# Fitting a nanobody to the helical face of a transcriptional regulator

The starting design is a 119-residue nanobody modelled against a transcriptional regulator from an Armatimonadota bacterium, possibly just one domain of that protein.

Target: MKLLTIIYDSGIDETMMDLVESLGVSGWTKLSDLLGSGGRGPKLNSAIFPGTNHLLLVAVPDDQVERIRLALRRLQSEFRLKPGITLLCQDVEMLP

Starting nanobody: QVQLVESGGGLVQPGGSLRLSCAASGSNFKIRVVGWYRQAPGEQRESVASMFRSDFTFYADSVKGRFTISRDNAKNTVALQMNSLKPEDTAVYYCHALIRVDGERRGYWGQGTQVTVSS

This is the structural model for those sequences.
Amino acid sequence: MKLLTIIYDSGIDETMMDLVESLGVSGWTKLSDLLGSGGRGPKLNSAIFPGTNHLLLVAVPDDQVERIRLALRRLQSEFRLKPGITLLCQDVEMLP
Amino acid sequence: QVQLVESGGGLVQPGGSLRLSCAASGSNFKIRVVGWYRQAPGEQRESVASMFRSDFTFYADSVKGRFTISRDNAKNTVALQMNSLKPEDTAVYYCHALIRVDGERRGYWGQGTQVTVSS
């Protein structure tokens, strides 16, 4: 089983959640309105550095990871100003 | 308030075809995501097909190449074309939609339609 961490521009949240719904994942946990800094500069939710990210945690079977990765990259490419989407993948064991 | 109603289920021989339809009715709503799920007796409900933005379609591996999801935005309907049906496709099929109504995103389920594939 894999844990996917999806960090994305909060401005695309509705579309991201629609995609996640369509992918049929069993569940997710979201951290909202996060501050950070990356290749697109700071996001500090301020007048000078506006914006935030959201973070999704999703546990999926190993054979679903590539399908989700391709879907996220396709979604990203369809916005006029290619939004930041970071996908991280870790091995995990879901305990009962 | 929104309602989803499935139709098109029935009894069919192996190798046959059926077309399921799901009609959404209500006022002041927008369909975001549509999907078909199925549940056989004693089993959990499983995703069969889904559609987001008419061009993001996803299928269960067991139905790829045989089933096609489509939607008609003018009629607020969603269809599932099922070809080359097998006995293991026997289940109650449910329409599911993520719908935005009155500024809120909510999931809605239809009542289900029985599909039986038997020789």

Numbering runs sequentially along each chain, without an antibody scheme. The nanobody sits across two target helices. R32 in its CDR1 loop and R100 and R105 in CDR3 form salt bridges with the target's acidic E14 and D18. In CDR2, F52, F56 and F58 cover a largely hydrophobic patch that includes target L19, L23, A71 and L75.

All structures and outcomes here are computed predictions, plausible but untested by experiment. Each design makes replacements in the baseline, the best nanobody so far, and they carry forward only if it becomes the new baseline.

## 1. F52S and R100F

Q: Binder F52 rests on target T15, D18, L19 and L75, and R100 pairs with target E14. Would you keep this design or drop it?

A: Drop it; predicted binding suffers badly. No reliable pose emerges. Losing both a large hydrophobic side chain and a salt bridge is probably too much, though their effects can't be separated.

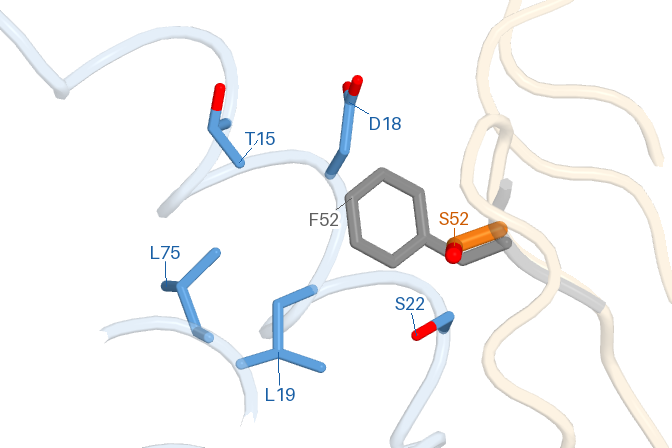
F52S beside target T15, D18, L19 and L75, with the old side chain gray, the new one orange and target residues blue. In every panel, a dashed line is a polar contact in that particular model; the text goes by what most predictions agree on, which may be fewer bonds.

## 2. F52M and D55N

Q: Binder F52 covers the patch around target L19, while D55 forms a salt bridge and backbone hydrogen bond with target R74 but lies near the like-charged E78. Does this pair improve affinity?

A: No, predicted affinity is steady. M52 packs against target D18, L19 and S22, so methionine seems a workable substitute. N55 has no lasting contact, and binder R53 loses its salt bridge to target E78, hinting that these charge pairs are dispensable.

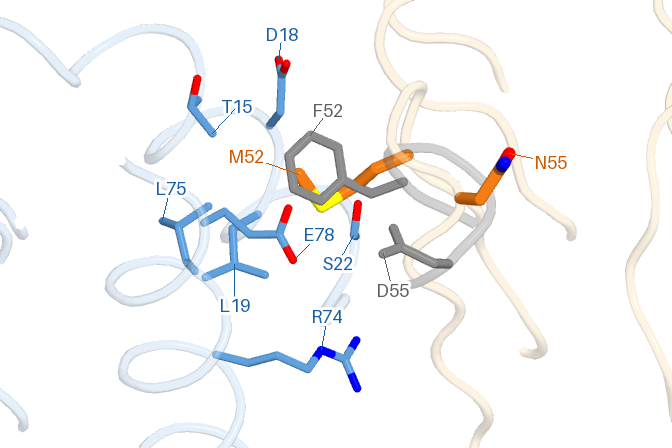
F52M and D55N with target T15, D18, L19, S22, R74, L75 and E78.

## 3. D55G, L98V and G107H

Q: Binder D55 pairs with target R74, L98 leans on target E21, and G107 has no regular partner. Do these replacements reduce affinity?

A: Yes, predicted affinity falls sharply, and the pose becomes uncertain. Glycine removes a salt bridge and may loosen CDR2, but there are no trustworthy contacts to identify a cause.

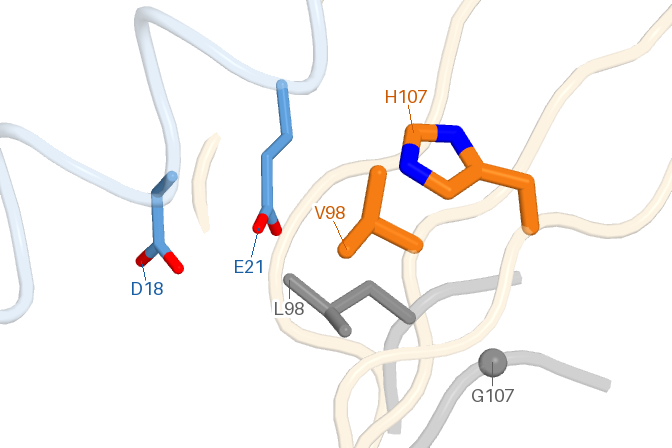
L98V and G107H near target D18 and E21.

## 4. V33P, S50A and L98R

Q: Binder V33 touches target D18, E21 and S22, S50 hydrogen-bonds to the target's S22 backbone, and L98 touches E21. Does this trio weaken the hold?

A: Yes, the modelled hold is greatly reduced, with no settled pose. Proline may distort the backbone, alanine lacks serine's hydroxyl, and arginine may crowd the interface.

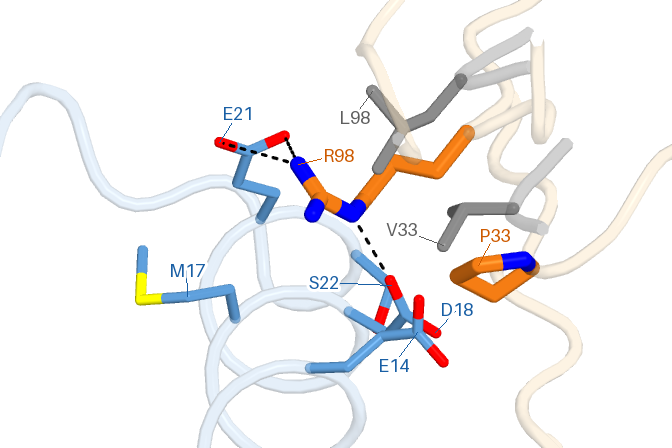
L98R and V33P with target E14, M17, D18, E21 and S22.

## 5. R53A, R100K and G107H

Q: Binder R53 and R100 form salt bridges with target E78 and E14 respectively, while G107 makes no stable contact. Is this an upgrade or a downgrade?

A: A predicted upgrade, and the new baseline. A53 gives up its bridge, K100 keeps the one to E14, and H107 hydrogen-bonds to the backbone of target E21. The pose shifts, and binder Y37 takes over from S50 in bonding to target S22. The added histidine bond may help, but the three replacements share the credit.

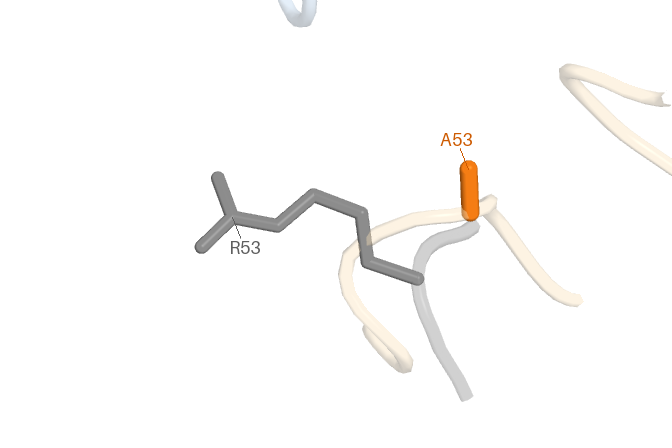
R53A, with the old binder laid onto the new pose and no target residue close enough to draw.

## 6. F52L, L98V and I99L

Q: Binder F52 now touches target D18 and L19, L98 touches D18 and E21, and I99 has no steady partner. Would skipping this design mean missing a better binder?

A: No, it is predicted to bind about the same. L52 keeps both contacts, suggesting an aromatic ring is unnecessary there. V98 keeps only E21, and L99 stays uninvolved.

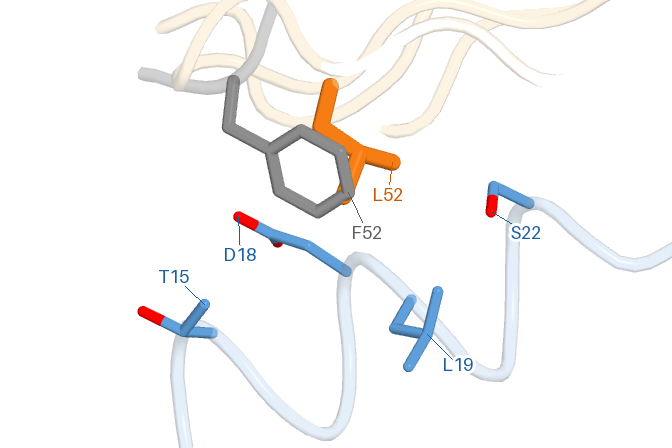
F52L beside target T15, D18, L19 and S22.

## 7. R32Y, V33T and F56K

Q: Binder R32 bridges target E14 and D18, V33 touches D18 and S22, and F56 lies against T15, L75 and E78. Keep this design or drop it?

A: Drop it; computed binding is far weaker, with no dependable pose. Tyrosine cannot replace arginine's salt bridges, while threonine and lysine bring polarity to hydrophobic positions. Any of these could contribute.

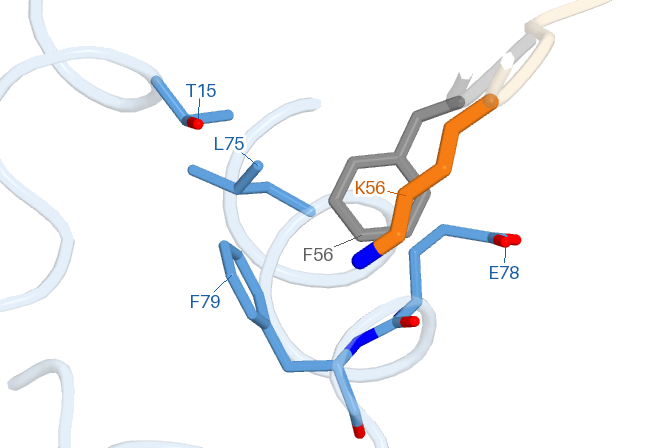
F56K laid onto the earlier design's pose, near target T15, L75, E78 and F79.

## 8. F52L, F58V and L98V

Q: Binder F52 contacts target D18 and L19, F58 rests on R74, and L98 contacts D18 and E21. Can you tell me whether this set improves affinity?

A: Yes, predicted affinity improves, and this becomes the baseline. L52 and V98 touch the same partners as in design 6, while V58 just brushes target L19, S22, L23 and R67. The pose shifts, restoring binder S50's bond to target S22 and setting binder Y37 against target G24.

The comparison with design 6 points toward F58V, whose smaller side chain may let the nanobody settle better, although that design also carried I99L.

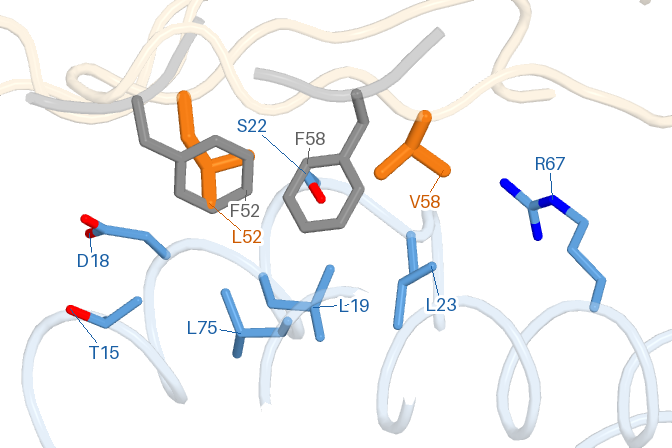
F52L and F58V with target T15, D18, L19, S22, L23, R67 and L75.

## 9. F56L, T57V and V98T

Q: Binder F56 packs against target L19, R74, L75 and E78, T57's backbone bonds to R74, and V98 touches E21. Do these replacements reduce affinity?

A: Yes, predicted affinity drops steeply. T98 gains a hydrogen bond to target E21, but L56 misses L19, V57 only grazes R74, and binder S50 loses its bond to target S22. The new bond apparently cannot offset a poorer fit elsewhere.

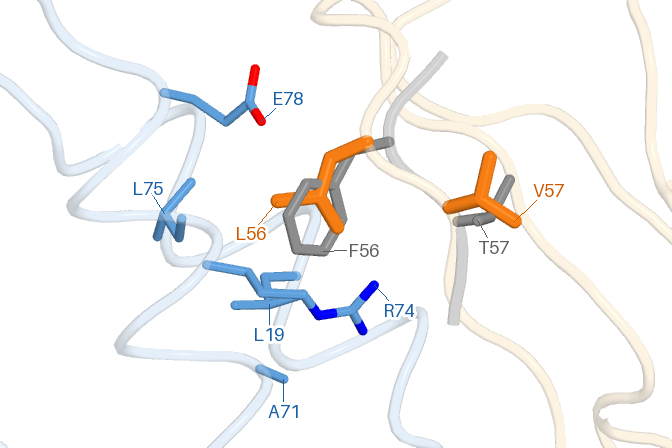
F56L and T57V near target L19, A71, R74, L75 and E78.

## 10. R32H and L52A

Q: Binder R32 forms salt bridges with target E14 and D18, and L52 covers D18 and L19. Does this pair loosen the hold?

A: Yes, the modelled hold is much weaker. H32 hydrogen-bonds to D18 but, being mostly uncharged, makes neither salt bridge. A52 no longer reaches L19, and binder F56 loses target L75 and E78. Lost charge and lost packing are both plausible causes.

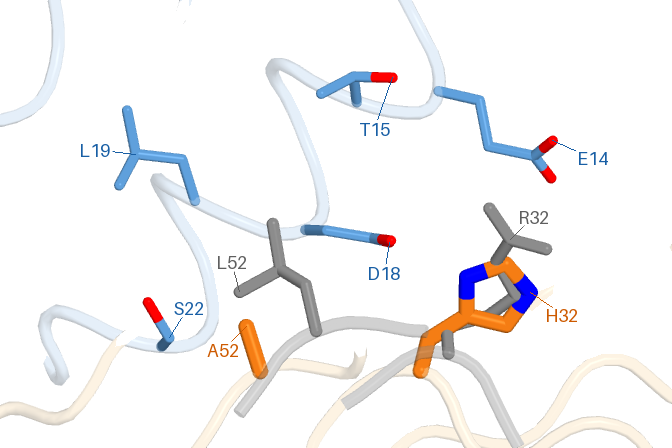
R32H and L52A with target E14, T15, D18, L19 and S22.

## 11. F56M and R105N

Q: Binder F56 sits among target L19, R74, L75 and E78, while R105 lies along M17 and bridges D18 and E21. Upgrade or downgrade?

A: A large predicted downgrade. M56 keeps every partner except L19, whereas N105 holds none. The short, neutral asparagine is the likelier problem, since it cannot span the two acids.

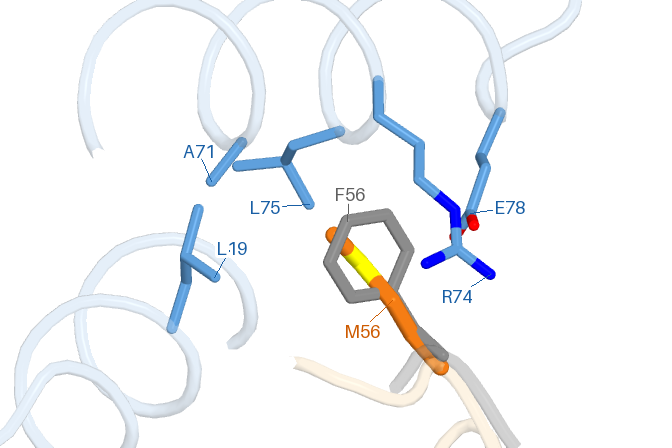
F56M beside target L19, A71, R74, L75 and E78.

## 12. T57K and Y59F

Q: Binder T57 and Y59 make backbone hydrogen bonds to target R74 and R67 respectively. If I pass over this design, do I miss a better binder?

A: No, expected binding is about level. K57 keeps its bond, which needs no particular side chain. F59 only skims R67, suggesting that contact adds little.

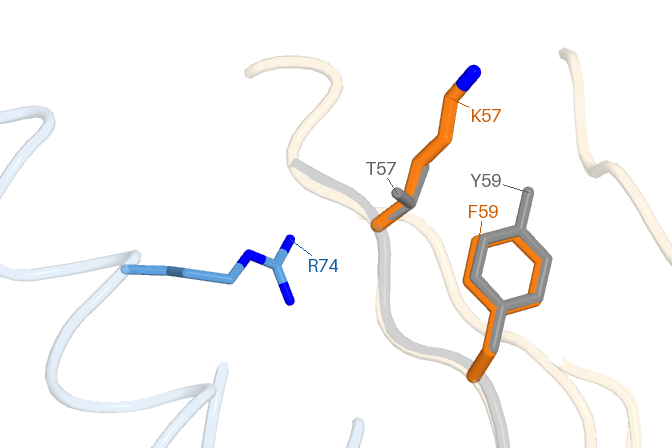
T57K and Y59F, with target R74.

## 13. F56M and R106L

Q: Binder F56 contacts target L19, R74, L75 and E78, and R106 has no lasting partner. Would you keep this pair?

A: Keep it; predicted binding improves, making this the baseline. Flexible M56 fits against target A71, R74, L75 and E78, and binder R105 adds a hydrogen bond to the backbone of target M17. L106 makes no steady contact, so any contribution is probably indirect. With F56M present in both, R105N looks still more responsible for design 11's decline.

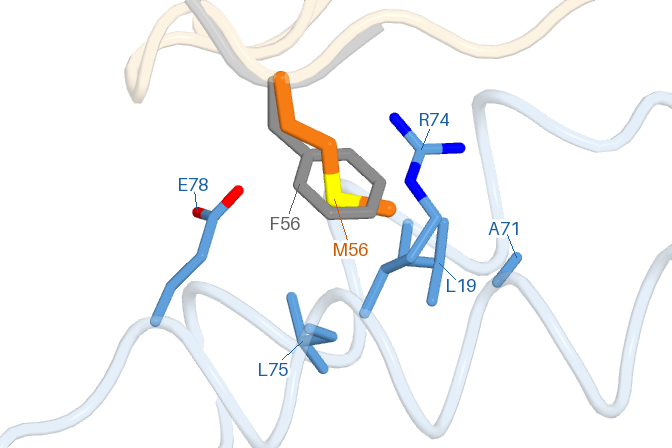
F56M among target L19, A71, R74, L75 and E78.

## 14. N28S, V58L and H107N

Q: Binder N28 has no stable contact, V58 brushes target L19, S22, L23 and R67, and H107 packs against and hydrogen-bonds to E21. Does this set improve affinity?

A: No, predicted affinity drops. L58 presses against target L19, N107 loses E21, and S28 stays uninvolved. Losing the histidine contact is a likely cost, though extra bulk at 58 may also matter.

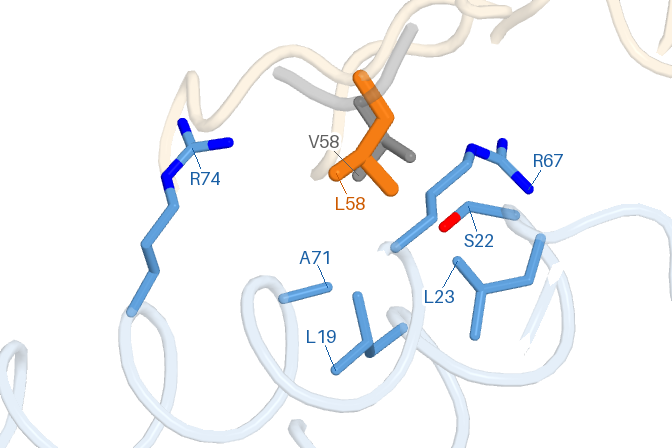
V58L with target L19, S22, L23, R67, A71 and R74.

## 15. L52N, S54N and R105S

Q: Binder L52 covers target D18 and L19, S54 grazes E78, and R105 engages M17, D18 and E21. Do these replacements reduce affinity?

A: Yes, computed affinity plunges, and no convincing pose remains. A polar residue at 52 and the loss of arginine at 105 both echo earlier setbacks, so either may be responsible.

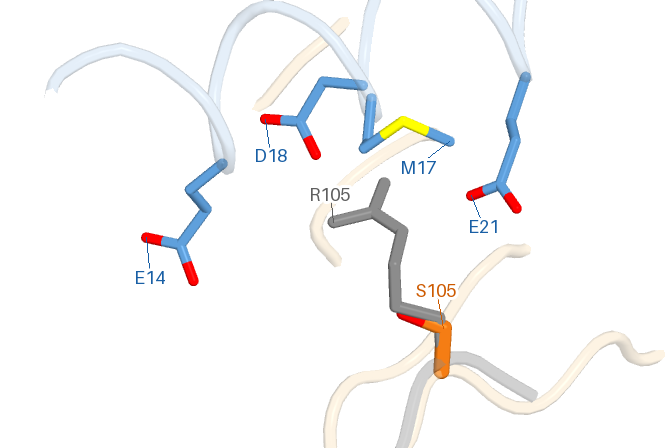
R105S laid onto the earlier design's pose, near target E14, M17, D18 and E21.

## 16. K30E, D55G and D102R

Q: Binder K30, D55 and D102 have no steady target contacts in this baseline. Does changing their charges weaken the hold?

A: No, the predicted hold is essentially unaffected. E30 comes near the like-charged target E14 without evident cost, and G55 and R102 find no partners. Charge seems to matter less at these peripheral positions.

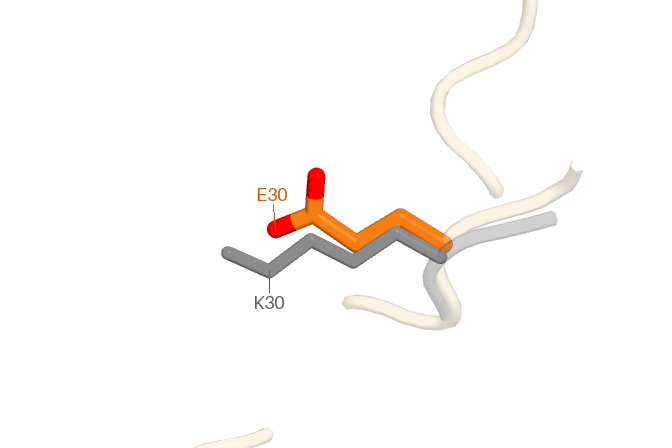
K30E, with no target residue close enough to draw.

## 17. L52I, S54E and V58T

Q: Binder L52 sits on target D18 and L19, S54 skims E78, and V58 lightly touches the patch around L23. Upgrade or downgrade?

A: A steep predicted downgrade. I52 keeps both contacts and adds target S22, E54 has no steady partner, and T58 remains in light contact. Elsewhere, binder M56 loses target A71 and L75, and binder S47 loses its hydrogen bond to target S22. Isoleucine's branching, threonine's polarity or repulsion from target E78 might unseat CDR2.

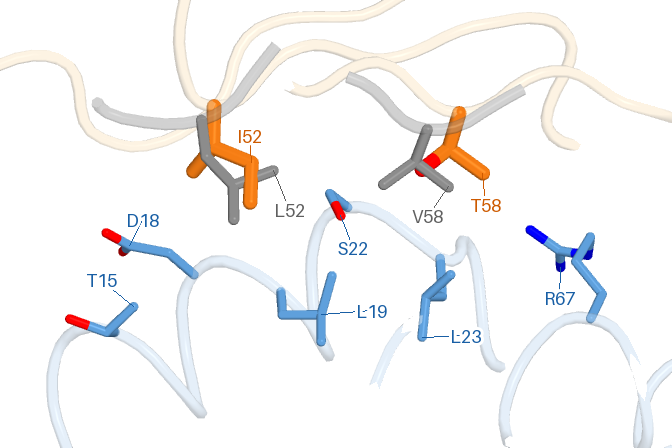
L52I and V58T with target T15, D18, L19, S22, L23 and R67.

## 18. S54N, V58A and V98P

Q: Binder S54 grazes target E78, V58 brushes L19, S22, L23 and R67, and V98 rests on E21. Would leaving this design out cost us a better binder?

A: No, predicted binding declines sharply, and the pose is unreliable. Proline may disrupt the strand entering CDR3, and alanine may be too small at 58. S54N, shared with design 15, is not cleared either.

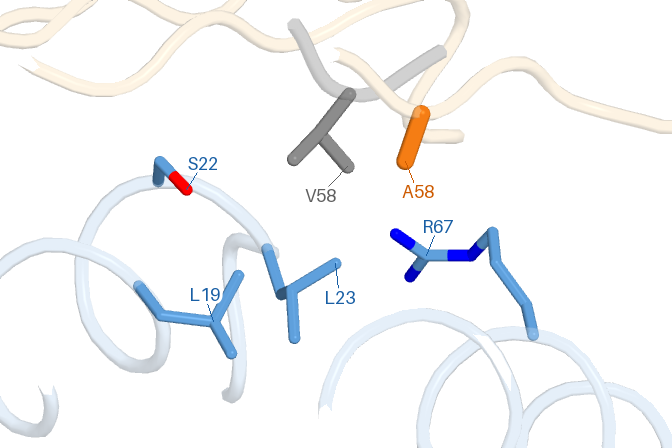
V58A near target L19, S22, L23 and R67.

## 19. D55G and V101I

Q: Neither binder D55 nor V101 holds a steady target contact. Keep this design or drop it?

A: Either way; predicted binding hardly shifts, so the baseline stays. Neither new residue engages the target. All three of design 3's replacements have now been tolerated elsewhere, so its decline probably depends on their combination or the earlier pose.

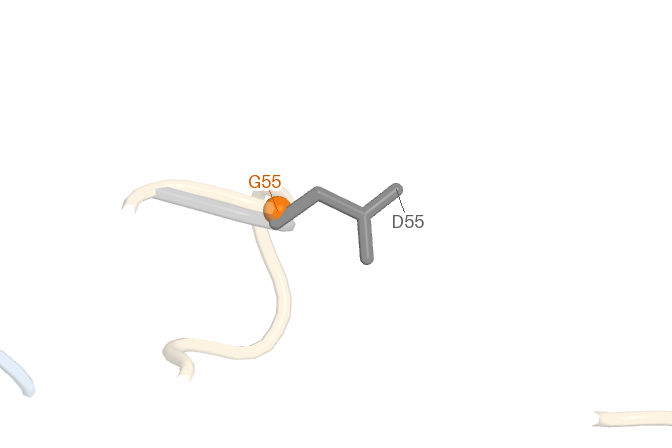
D55G, with no target residue close enough to draw.

## What this target wants

The best nanobody is design 13, carrying F52L, R53A, F56M, F58V, L98V, R100K, R106L and G107H. It is predicted to bind far better than the start, with a confidently modelled interface.

Final nanobody: QVQLVESGGGLVQPGGSLRLSCAASGSNFKIRVVGWYRQAPGEQRESVASMLASDMTVYADSVKGRFTISRDNAKNTVALQMNSLKPEDTAVYYCHAVIKVDGERLHYWGQGTQVTVSS

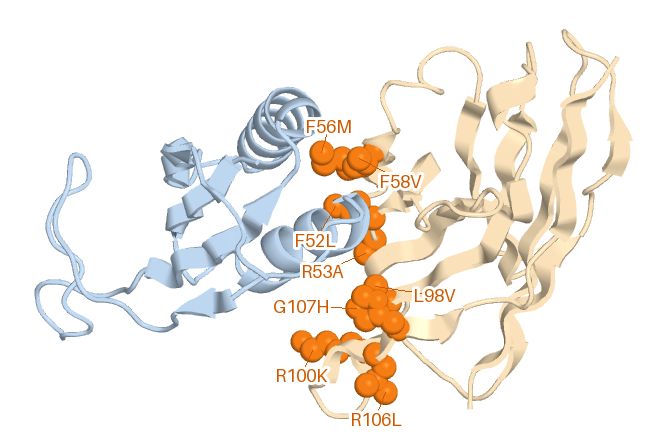
The final complex, with the target pale blue, the binder pale orange and side chains that differ from the start as orange spheres.

The predictions favor long, positive side chains facing target E14, D18 and E21: arginine at binder positions 32 and 105, and lysine or arginine at 100. Binder V98 and H107 also meet target E21.

In CDR2, they favor well-fitted hydrophobic residues: leucine at 52 over target L19, methionine at 56 against A71 and L75, and a compact valine at 58. Binder S47 and S50 hydrogen-bond to the backbone of target S22, with V33 and Y37 packing nearby, while T57's backbone bonds to target R74.

The predictions argue against removing the positive charge at 32, 100 or 105, small or polar residues at 52, and proline at 33 or 98. These warnings all come from combined replacements, so they are firmest where the pattern repeats, at 32, 52 and 105.